User: The target is the cyanophage baseplate Pam3 plug gp18 domain-containing protein from Azospirillum baldaniorum: MAEFEIPTIPAAQRMTITLGGTIYQLAIDWNGAASCWVLDITDQGGLGLVQGVPLVTGVNLLEQVGYLLIGGARAEILVQSDNNPDLVPSYETLGSTGHLYFTTP

The starting antibody Fv, numbered sequentially along each chain: VH: EVQLVESGGGLVQPGGSLRLSCATSGYISNRYTFHWMRQAPGKGLEWVAGIYGFSGRTSYADSVKGRFTISVDKSKNTLYLQMNSLRAEDTAVYYCARYVYILFDDTIELSAVWGQGTLVTVSS VL: DIQMTQSPSSLSASVGDRVTITCRASQDVLNLLNWYQQKPGKAPKLLIYYTNKLQSGVPSRFSGSGSGTDYTLTISSLQPEDFATYYCQQDFYDPWTFGAGTKVEIK

The predicted pose of the binder on its target:
């Protein structure tokens, strides 16, 4: 098992993740109405695998879509904050004290 | 450059205990994972235990589960391996290591630093 | 647990030879496959990670390839300092597992 930091910034952003030859697109956007960052994951064909999942602590962001495999294996995407692991990242703290990370099983 | 220095190895009787220390020259961040590996004389490498900074999870090889405990003291920049109920088959050089994994666009980056090792001998 | 079968267990080669070492995982490790070099009395040194990425400071004569369960380390032109034992290792699953090693000796 490995814990990968997914580097983030406190702005709307897009990134591509390739693991074992499988490519996924991640999108992170601020939802002003909900006051939270949200994550979308799509495959190369543009199919939405995960849509609008809040970047909150304490849960696997892939839990509700456990039938979807990333890289052919069940893995976790999680959020954690420095010094207070339960603190949900604010607009400003994403990428500084708020971290997005990915784990292998 | 970060350096890792193991200490606390030595000769111990079967059933005894030792605590290994791994001093780091750098600040300990949640993005780091720390691991203990070992190598019996004339043998290959074996992973012993890991501690994962983001989750706080610990994991152990079946051969040491329930006997060994990995821990980190961030205030002292030190990783520990508490070894209880030692057996002859635990005789090895023990290495600590720090790993950093980063997803970076369409690939990964890995940084790994190993210590020099400390010898543990378990014999009567 | 993932078994890593490394082949050959040893080989003899001359300076300048092309050397190939193979590693087979008992199941797919999704390219999370590392190669280490170890010289007698020294700690292992990471050479290659994620199948084919060279660690900083590693000479370009080292290369890695593979996918799924089958992985290869290649030394394109063996140098005197390359006589060592080489290990593959997967870090996709816990426990992390190493191959048994390949000792590269001078002919």
């Amino acid at each position: 098992m490995a814990e990968f930091e997914i580097p983030t910034i406190p702005a709307a952003q897009r990134m591509t993740i390739t693991l074992g030859g499988t490519i996924y697109q991640l999108a992170i956007d601020w939802n002003g109405a909900a006051s939270c960052w949200v994550l979308d994951i799509t495959d190369q064909g543009g199919l939405g695998l995960v849509q609008g999942v809040p970047l909150v602590t304490g849960v696997n962001l892939l839990e509700q879509v456990g039938y979807l495999l990333i890289g052919g294996a069940r893995a976790e995407i999680l959020v954690q904050s420095d010094n207070n692991p339960d603190l949900v990242p604010s607009y400003e703290t994403l990428g500084s004290t708020g971290h997005l990370y990915f784990t292998t099983p | 450059e970060v350096q890792l220095v193991e200490s606390g190895g030595g000769l111990v009787q079967p059933g005894g205990s030792l605590r290994l220390s791994c001093a780091t020259s750098g600040y300990i961040s949640n993005r780091y994972t720390f691991h203990w590996m070992r190598q019996a004389p004339g043998k290959g490498l074996e992973w012993v235990a890991g501690i994962y900074g983001f989750s706080g999870r610990t994991s152990y090889a079946d051969s040491v589960k329930g006997r060994f405990t990995i821990s980190v003291d961030k205030s002292k920049n030190t990783l520990y391996l508490q070894m209880n109920s030692l057996r002859a088959e635990d005789t090895a050089v023990y290495y600590c290591a720090r790993y950093v994994y980063i997803l970076f666009d369409d690939t990964i980056e890995l940084s790994a630093v190993w210590g020099q090792g400390t010898l543990v001998t378990v014999s009567s | 647990d993932i078994q890593m079968t490394q082949s050959p267990s040893s080989l003899s080669a001359s300076v300048g030879d092309r050397v190939t070492i193979t590693c087979r995982a008992s199941q797919d490790v999704l390219n999370l496959l590392n190669w280490y070099q170890q010289k007698p009395g020294k700690a292992p040194k990471l050479l290659i990670y994620y199948t084919n990425k060279l660690q900083s400071g590693v000479p370009s004569r080292f290369s890695g390839s593979g996918s799924g369960t089958d992985y290869t380390l290649t030394i394109s032109s063996l140098q005197p300092e390359d006589f060592a034992t080489y290990y593959c290792q997967q870090d996709f699953y816990d426990p992390w597992t190493f191959g048994a090693g390949t000792k590269v000796e001078i002919k």

Advisor: All structures and binding effects here are model predictions, not experimental findings.

User: What happens with phenylalanine in place of VH Tyr52, isoleucine in place of VL Leu32 and glutamate in place of VL Asp94?

Advisor: The design ranks far worse. Tyr52 in CDR-H2 and Asp94 in CDR-L3 both hydrogen-bond to the backbone of the target's N-terminal Met1. Phenylalanine lacks the hydroxyl and the longer glutamate hardly reaches Met1, so both bonds go, a likely cost. Ile32 still meets target Phe4.

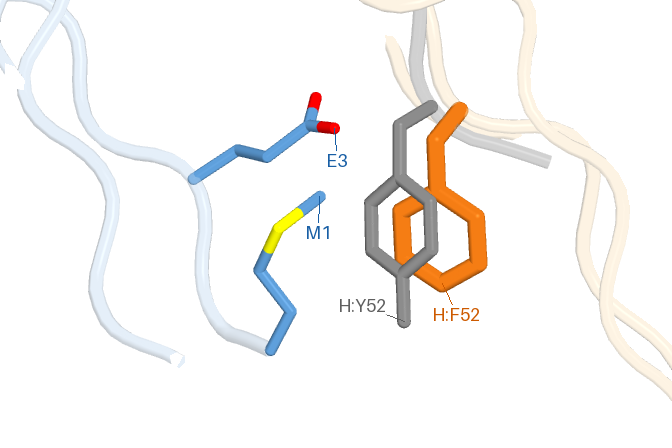
Phenylalanine in place of VH Tyr52 near target Met1 and Glu3, with the old side chain gray, the new orange and the target blue. Each close-up shows one of several predicted models, with close polar atoms joined by dashes; the discussion ignores those that don't recur across predictions.

User: Back on the starting design, what about lysine in place of VH Thr33, glutamine in place of VH Ser55, valine in place of VH Tyr101 and tryptophan in place of VL Leu32?

Advisor: It is far inferior by the score. The original residues meet target Ala2 through Glu5, with Ser55 hydrogen-bonding to Glu3. The mutant cannot be placed reliably, so no single mutation can be blamed.

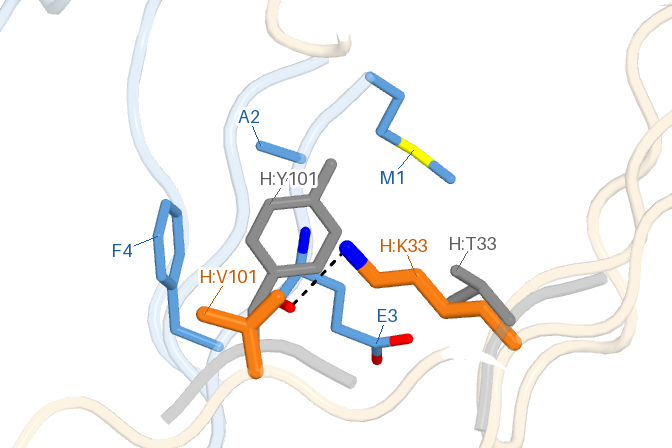
Valine in place of VH Tyr101 and lysine in place of VH Thr33, with target Met1 through Phe4.

User: And alanine in place of VH Gly53, with tryptophan in place of VH Phe54?

Advisor: Predicted affinity is much lower. Trp54 lies against target Glu3, Gln80 and Tyr101, but lacks Phe54's backbone bond to Glu3. Neighboring Tyr52 and Ser55 lose their hydrogen bonds too, suggesting that the pair unsettles CDR-H2.

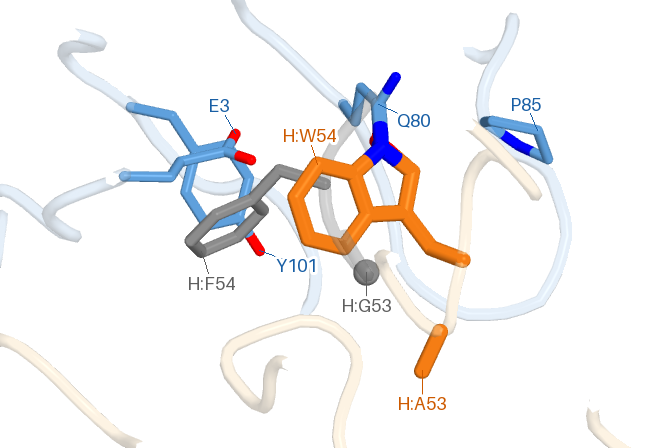
Tryptophan in place of VH Phe54 and alanine in place of VH Gly53, old binder overlaid on the new pose, near target Glu3, Gln80 and Tyr101.

User: In CDR-H3, what about phenylalanine in place of VH Leu103 and threonine in place of VH Asp106?

Advisor: The pair is predicted to be harmless, with no gain, so the baseline stays. Phe103 keeps leucine's hydrophobic contacts with target Phe4, Ile6, Ile17 and Phe102, and its backbone bond to Glu5. Thr106 trades a backbone bond with target Thr16 for one with Thr18.

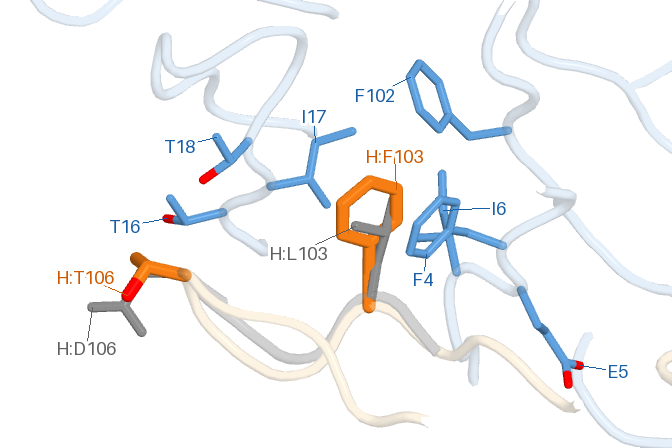
Phenylalanine in place of VH Leu103 and threonine in place of VH Asp106, with target Phe4, Ile6, Thr16, Ile17 and Thr18.

User: What about lysine in place of VH Arg57, threonine in place of VH Ser111 and tryptophan in place of VL Phe92?

Advisor: This ranks better and becomes the baseline. In CDR-L3, Trp92 gives up a backbone bond to target Met1, but keeps Thr104 and Pro105 and extends its larger ring to Ile70 and Phe102. That burial may help, though it is not tested alone. Lys57 only grazes Met1, and position 111 has no lasting target contact.

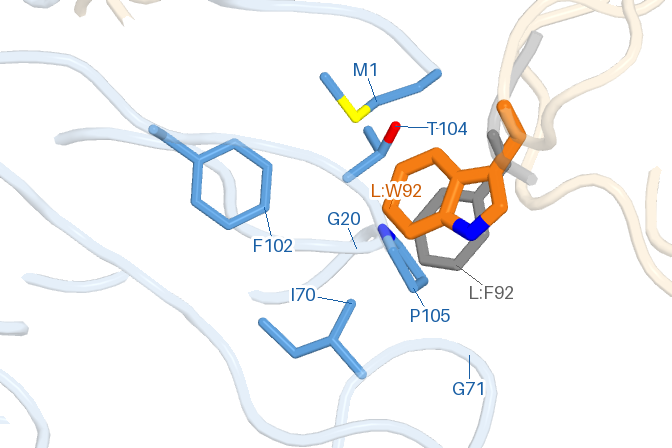
Tryptophan in place of VL Phe92, with target Ile70, Phe102, Thr104 and Pro105.

User: Next, arginine in place of VH Tyr101 and glycine in place of VL Leu30?

Advisor: Predicted affinity is about the same, and neither is kept. Like tyrosine, Arg101 rests on target Ala2 and Phe4 and pairs its backbone with Glu5, so a ring seems unnecessary. Gly30 in CDR-L1 sheds most of leucine's contact with target Gly20, Ile70 and Gly71.

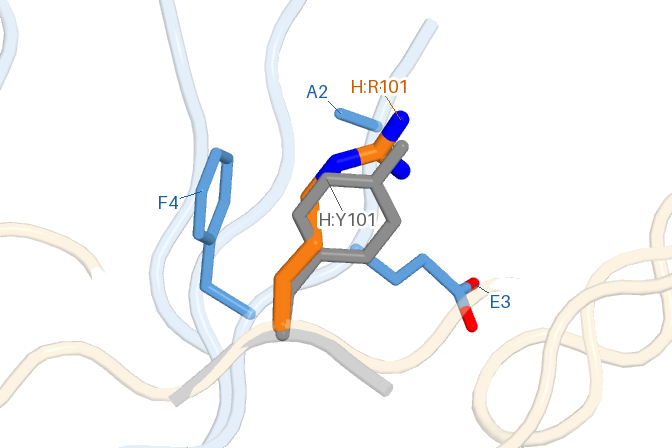
Arginine in place of VH Tyr101, beside target Ala2, Glu3 and Phe4.

User: Suppose arginine in place of VH Tyr101 comes with phenylalanine in place of VH Ile102 and glutamate in place of VH Asp106?

Advisor: It ranks level with the baseline, which stays. Arg101 adds target Glu3, Phe102 covers Glu5 as well as Pro7, and Glu106 bonds to Thr16 instead of Thr18. Losses elsewhere, including VL Leu32 against target Phe4, may offset these gains.

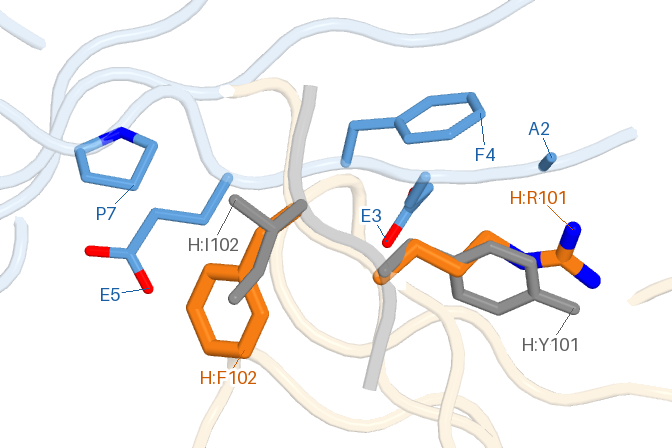
Arginine in place of VH Tyr101 and phenylalanine in place of VH Ile102, along target Ala2 through Glu5 and Pro7.

User: And those mutations at VH 101 and 102, with glycine in place of VL Leu30 and aspartate in place of VL Asn52?

Advisor: This is a better predicted binder, and all four enter the baseline. VH Arg101 and Phe102 again broaden contact with target Glu3 and Glu5, while Gly30 loses packing and Asp52 in CDR-L2 makes no steady contact. The contacts do not explain why this combination outranks the previous two.

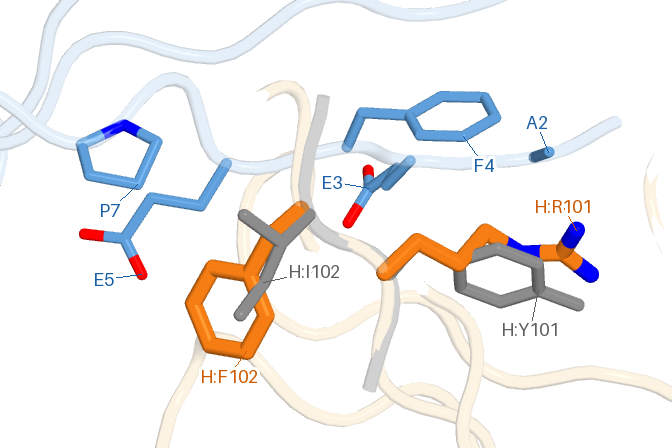
Arginine in place of VH Tyr101 and phenylalanine in place of VH Ile102, near target Glu3, Phe4, Glu5 and Pro7.

User: What about asparagine in place of VH Phe54, histidine in place of VH Lys57 and isoleucine in place of VL Asp94?

Advisor: Together they are predicted to be very harmful. The small Asn54 hydrogen-bonds to target Glu3 but loses the ring's packing on Glu3, Glu5 and His99. His57 and Ile94 both touch target Met1, yet isoleucine's side chain cannot hydrogen-bond, and VH Tyr52 loses its Met1 bond too.

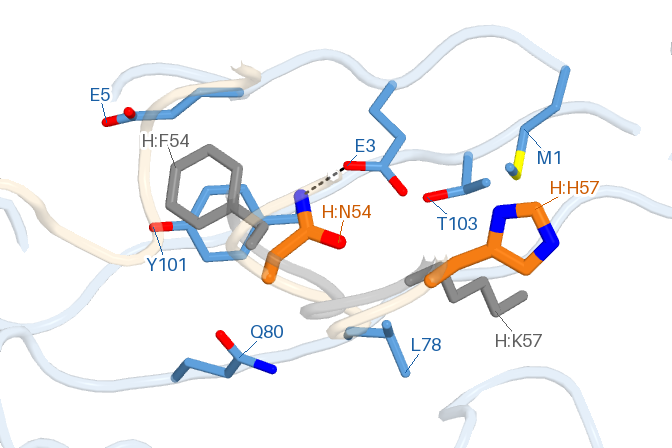
Asparagine in place of VH Phe54 and histidine in place of VH Lys57, with target Met1, Glu3, Glu5, Gln80 and Tyr101.

User: In CDR-L3, valine in place of VL Asp91 and tryptophan in place of VL Tyr93?

Advisor: The design is a far poorer predicted binder. Both original residues bond backbone to backbone with target Met1, and neither replacement does. Side chains can evidently matter even where the backbone makes the contact, perhaps by shaping the loop.

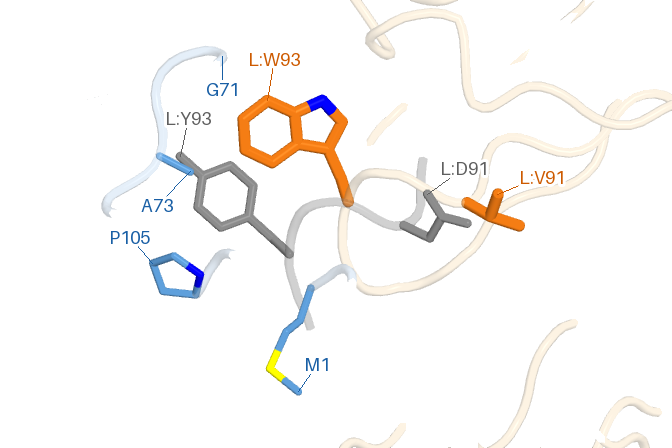
Tryptophan in place of VL Tyr93 and valine in place of VL Asp91, near target Met1, Gly71 and Pro105.

User: How about phenylalanine in place of VH Arg101, histidine in place of VH Leu103, leucine in place of VL Asp28 and tyrosine in place of VL Trp92?

Advisor: It ranks worse. Phe101 loses target Glu3, and His103 loses Ile6 and Leu19, plausibly because a polar ring suits that hydrophobic patch poorly. Leu28 loses a faint contact with target Gly71. Tyr92 gains hydrogen bonds to Met1 and Gly71, without rescuing the design.

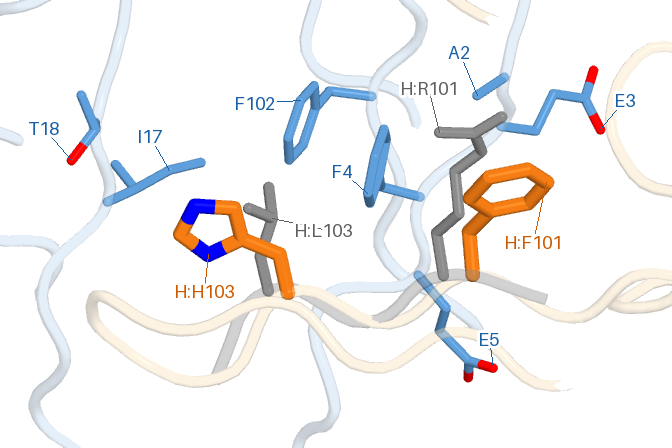
Histidine in place of VH Leu103 and phenylalanine in place of VH Arg101, with target Glu3, Phe4, Ile17 and Phe102.

User: Then tryptophan in place of VH Phe102, tyrosine in place of VL Leu32, isoleucine in place of VL Trp92 and arginine in place of VL Asp94?

Advisor: Predicted affinity is far lower, and the pose shifts. Ile92 abandons target Ile70, Gly71, Thr104 and Pro105 for Phe4, while VH Trp102 bonds to Glu5 but leaves Pro7. Tyr32 and Arg94 keep their predecessors' contacts. Losing the ring at VL 92 may remove an anchor.

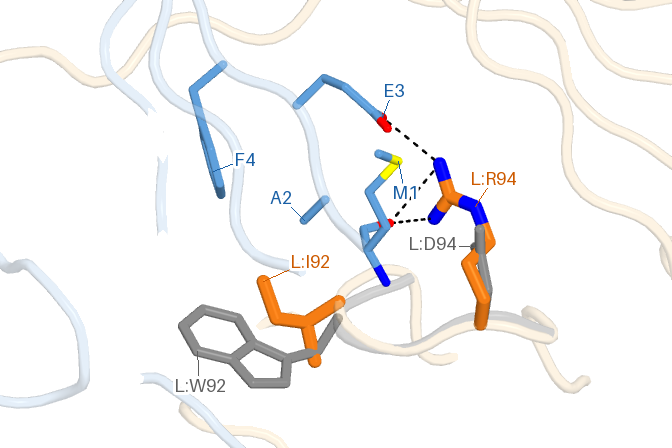
Isoleucine in place of VL Trp92 and arginine in place of VL Asp94, old binder overlaid on the new pose, near target Met1 through Phe4.

User: What about tryptophan in place of VH Phe54 and glutamate in place of VH Asp106?

Advisor: This is superior by the score and becomes the baseline. Trp54 keeps all of phenylalanine's contacts and adds packing on target Gln80, while Glu106 adds packing on Thr16. Either may contribute. VH Gly53 now bonds to target Glu3, hinting that Ala53 was the earlier problem, although the background also differs.

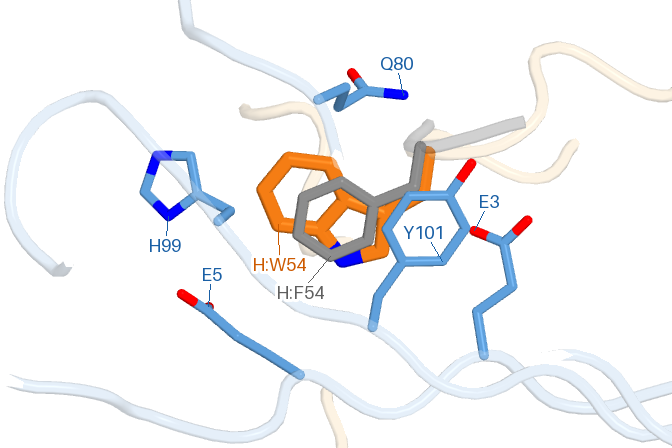
Tryptophan in place of VH Phe54, with target Glu3, Glu5, Gln80, His99 and Tyr101.

User: And leucine in place of VH Trp54, glutamate in place of VL Asp28 and glutamate in place of VL Asp94?

Advisor: That is a poorer predicted binder. Leu54 keeps the backbone bonds but stops packing against target Gln80 and His99. Glu28 loosens contact with target Gly71, and Glu94 leaves Met1 for Pro105, again suggesting that aspartate's shorter reach fits better.

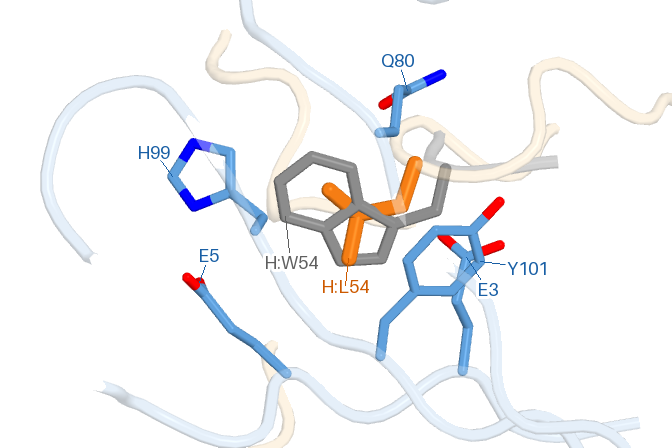
Leucine in place of VH Trp54, with target Glu3, Glu5, Gln80, His99 and Tyr101.

User: What about lysine in place of VH Arg101, serine in place of VH Ile108, proline in place of VL Asp28 and leucine in place of VL Tyr93?

Advisor: It ranks far worse. Lys101 keeps the charge but retains only target Phe4, losing the backbone bond to Glu5. Little Ser108 no longer reaches Phe4, Pro28 only brushes Gly71, and Leu93 loses its Met1 bond. VH Arg31's salt bridge to target Glu5 also disappears.

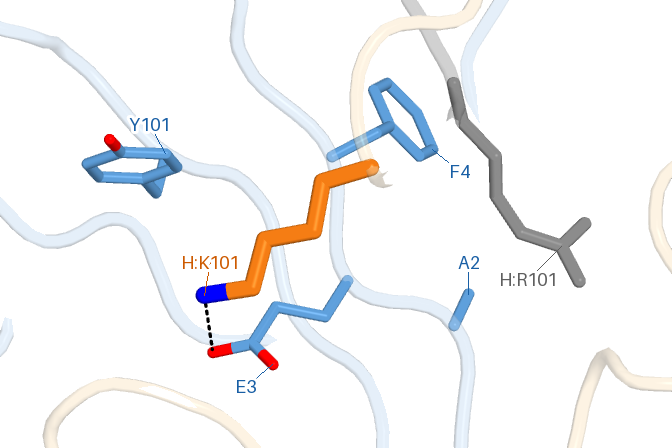
Lysine in place of VH Arg101, near target Ala2, Glu3 and Phe4.

User: Which design is best overall, and what does this target want?

Advisor: The design that adds VH Trp54 and Glu106 is best, ranking far above the start with a confidently predicted interface: VH: EVQLVESGGGLVQPGGSLRLSCATSGYISNRYTFHWMRQAPGKGLEWVAGIYGWSGKTSYADSVKGRFTISVDKSKNTLYLQMNSLRAEDTAVYYCARYVRFLFDETIELTAVWGQGTLVTVSS VL: DIQMTQSPSSLSASVGDRVTITCRASQDVGNLLNWYQQKPGKAPKLLIYYTDKLQSGVPSRFSGSGSGTDYTLTISSLQPEDFATYYCQQDWYDPWTFGAGTKVEIK

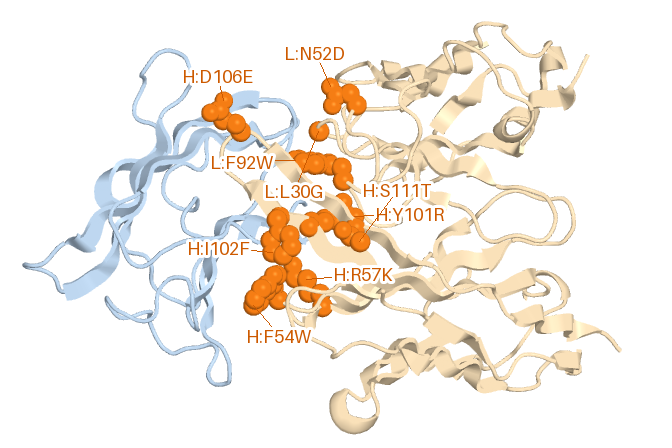
The final complex, target pale blue and binder pale orange, with side chains that differ from the start as orange spheres.

It also carries VH Lys57, Arg101, Phe102 and Thr111, and VL Gly30, Asp52 and Trp92. Since the mutations come in groups, their individual roles are inferences.

The predictions favor holding the target's N-terminal stretch with hydrogen bonds: Met1 through VH Tyr52 and VL Asp91, Tyr93, Asp94 and Trp96; Glu3 through VH Gly53, Trp54 and Ser55; and Glu5 through VH Arg31 and the CDR-H3 backbone. They favor large aromatics at VH 54 and VL 92, and hydrophobic side chains at VH 103 and 108 against target Phe4. VH 101 accepts tyrosine or arginine. They disfavor designs that shrink those side chains, put histidine at VH 103, replace VH Gly53 or disturb the residues bonding to target Met1.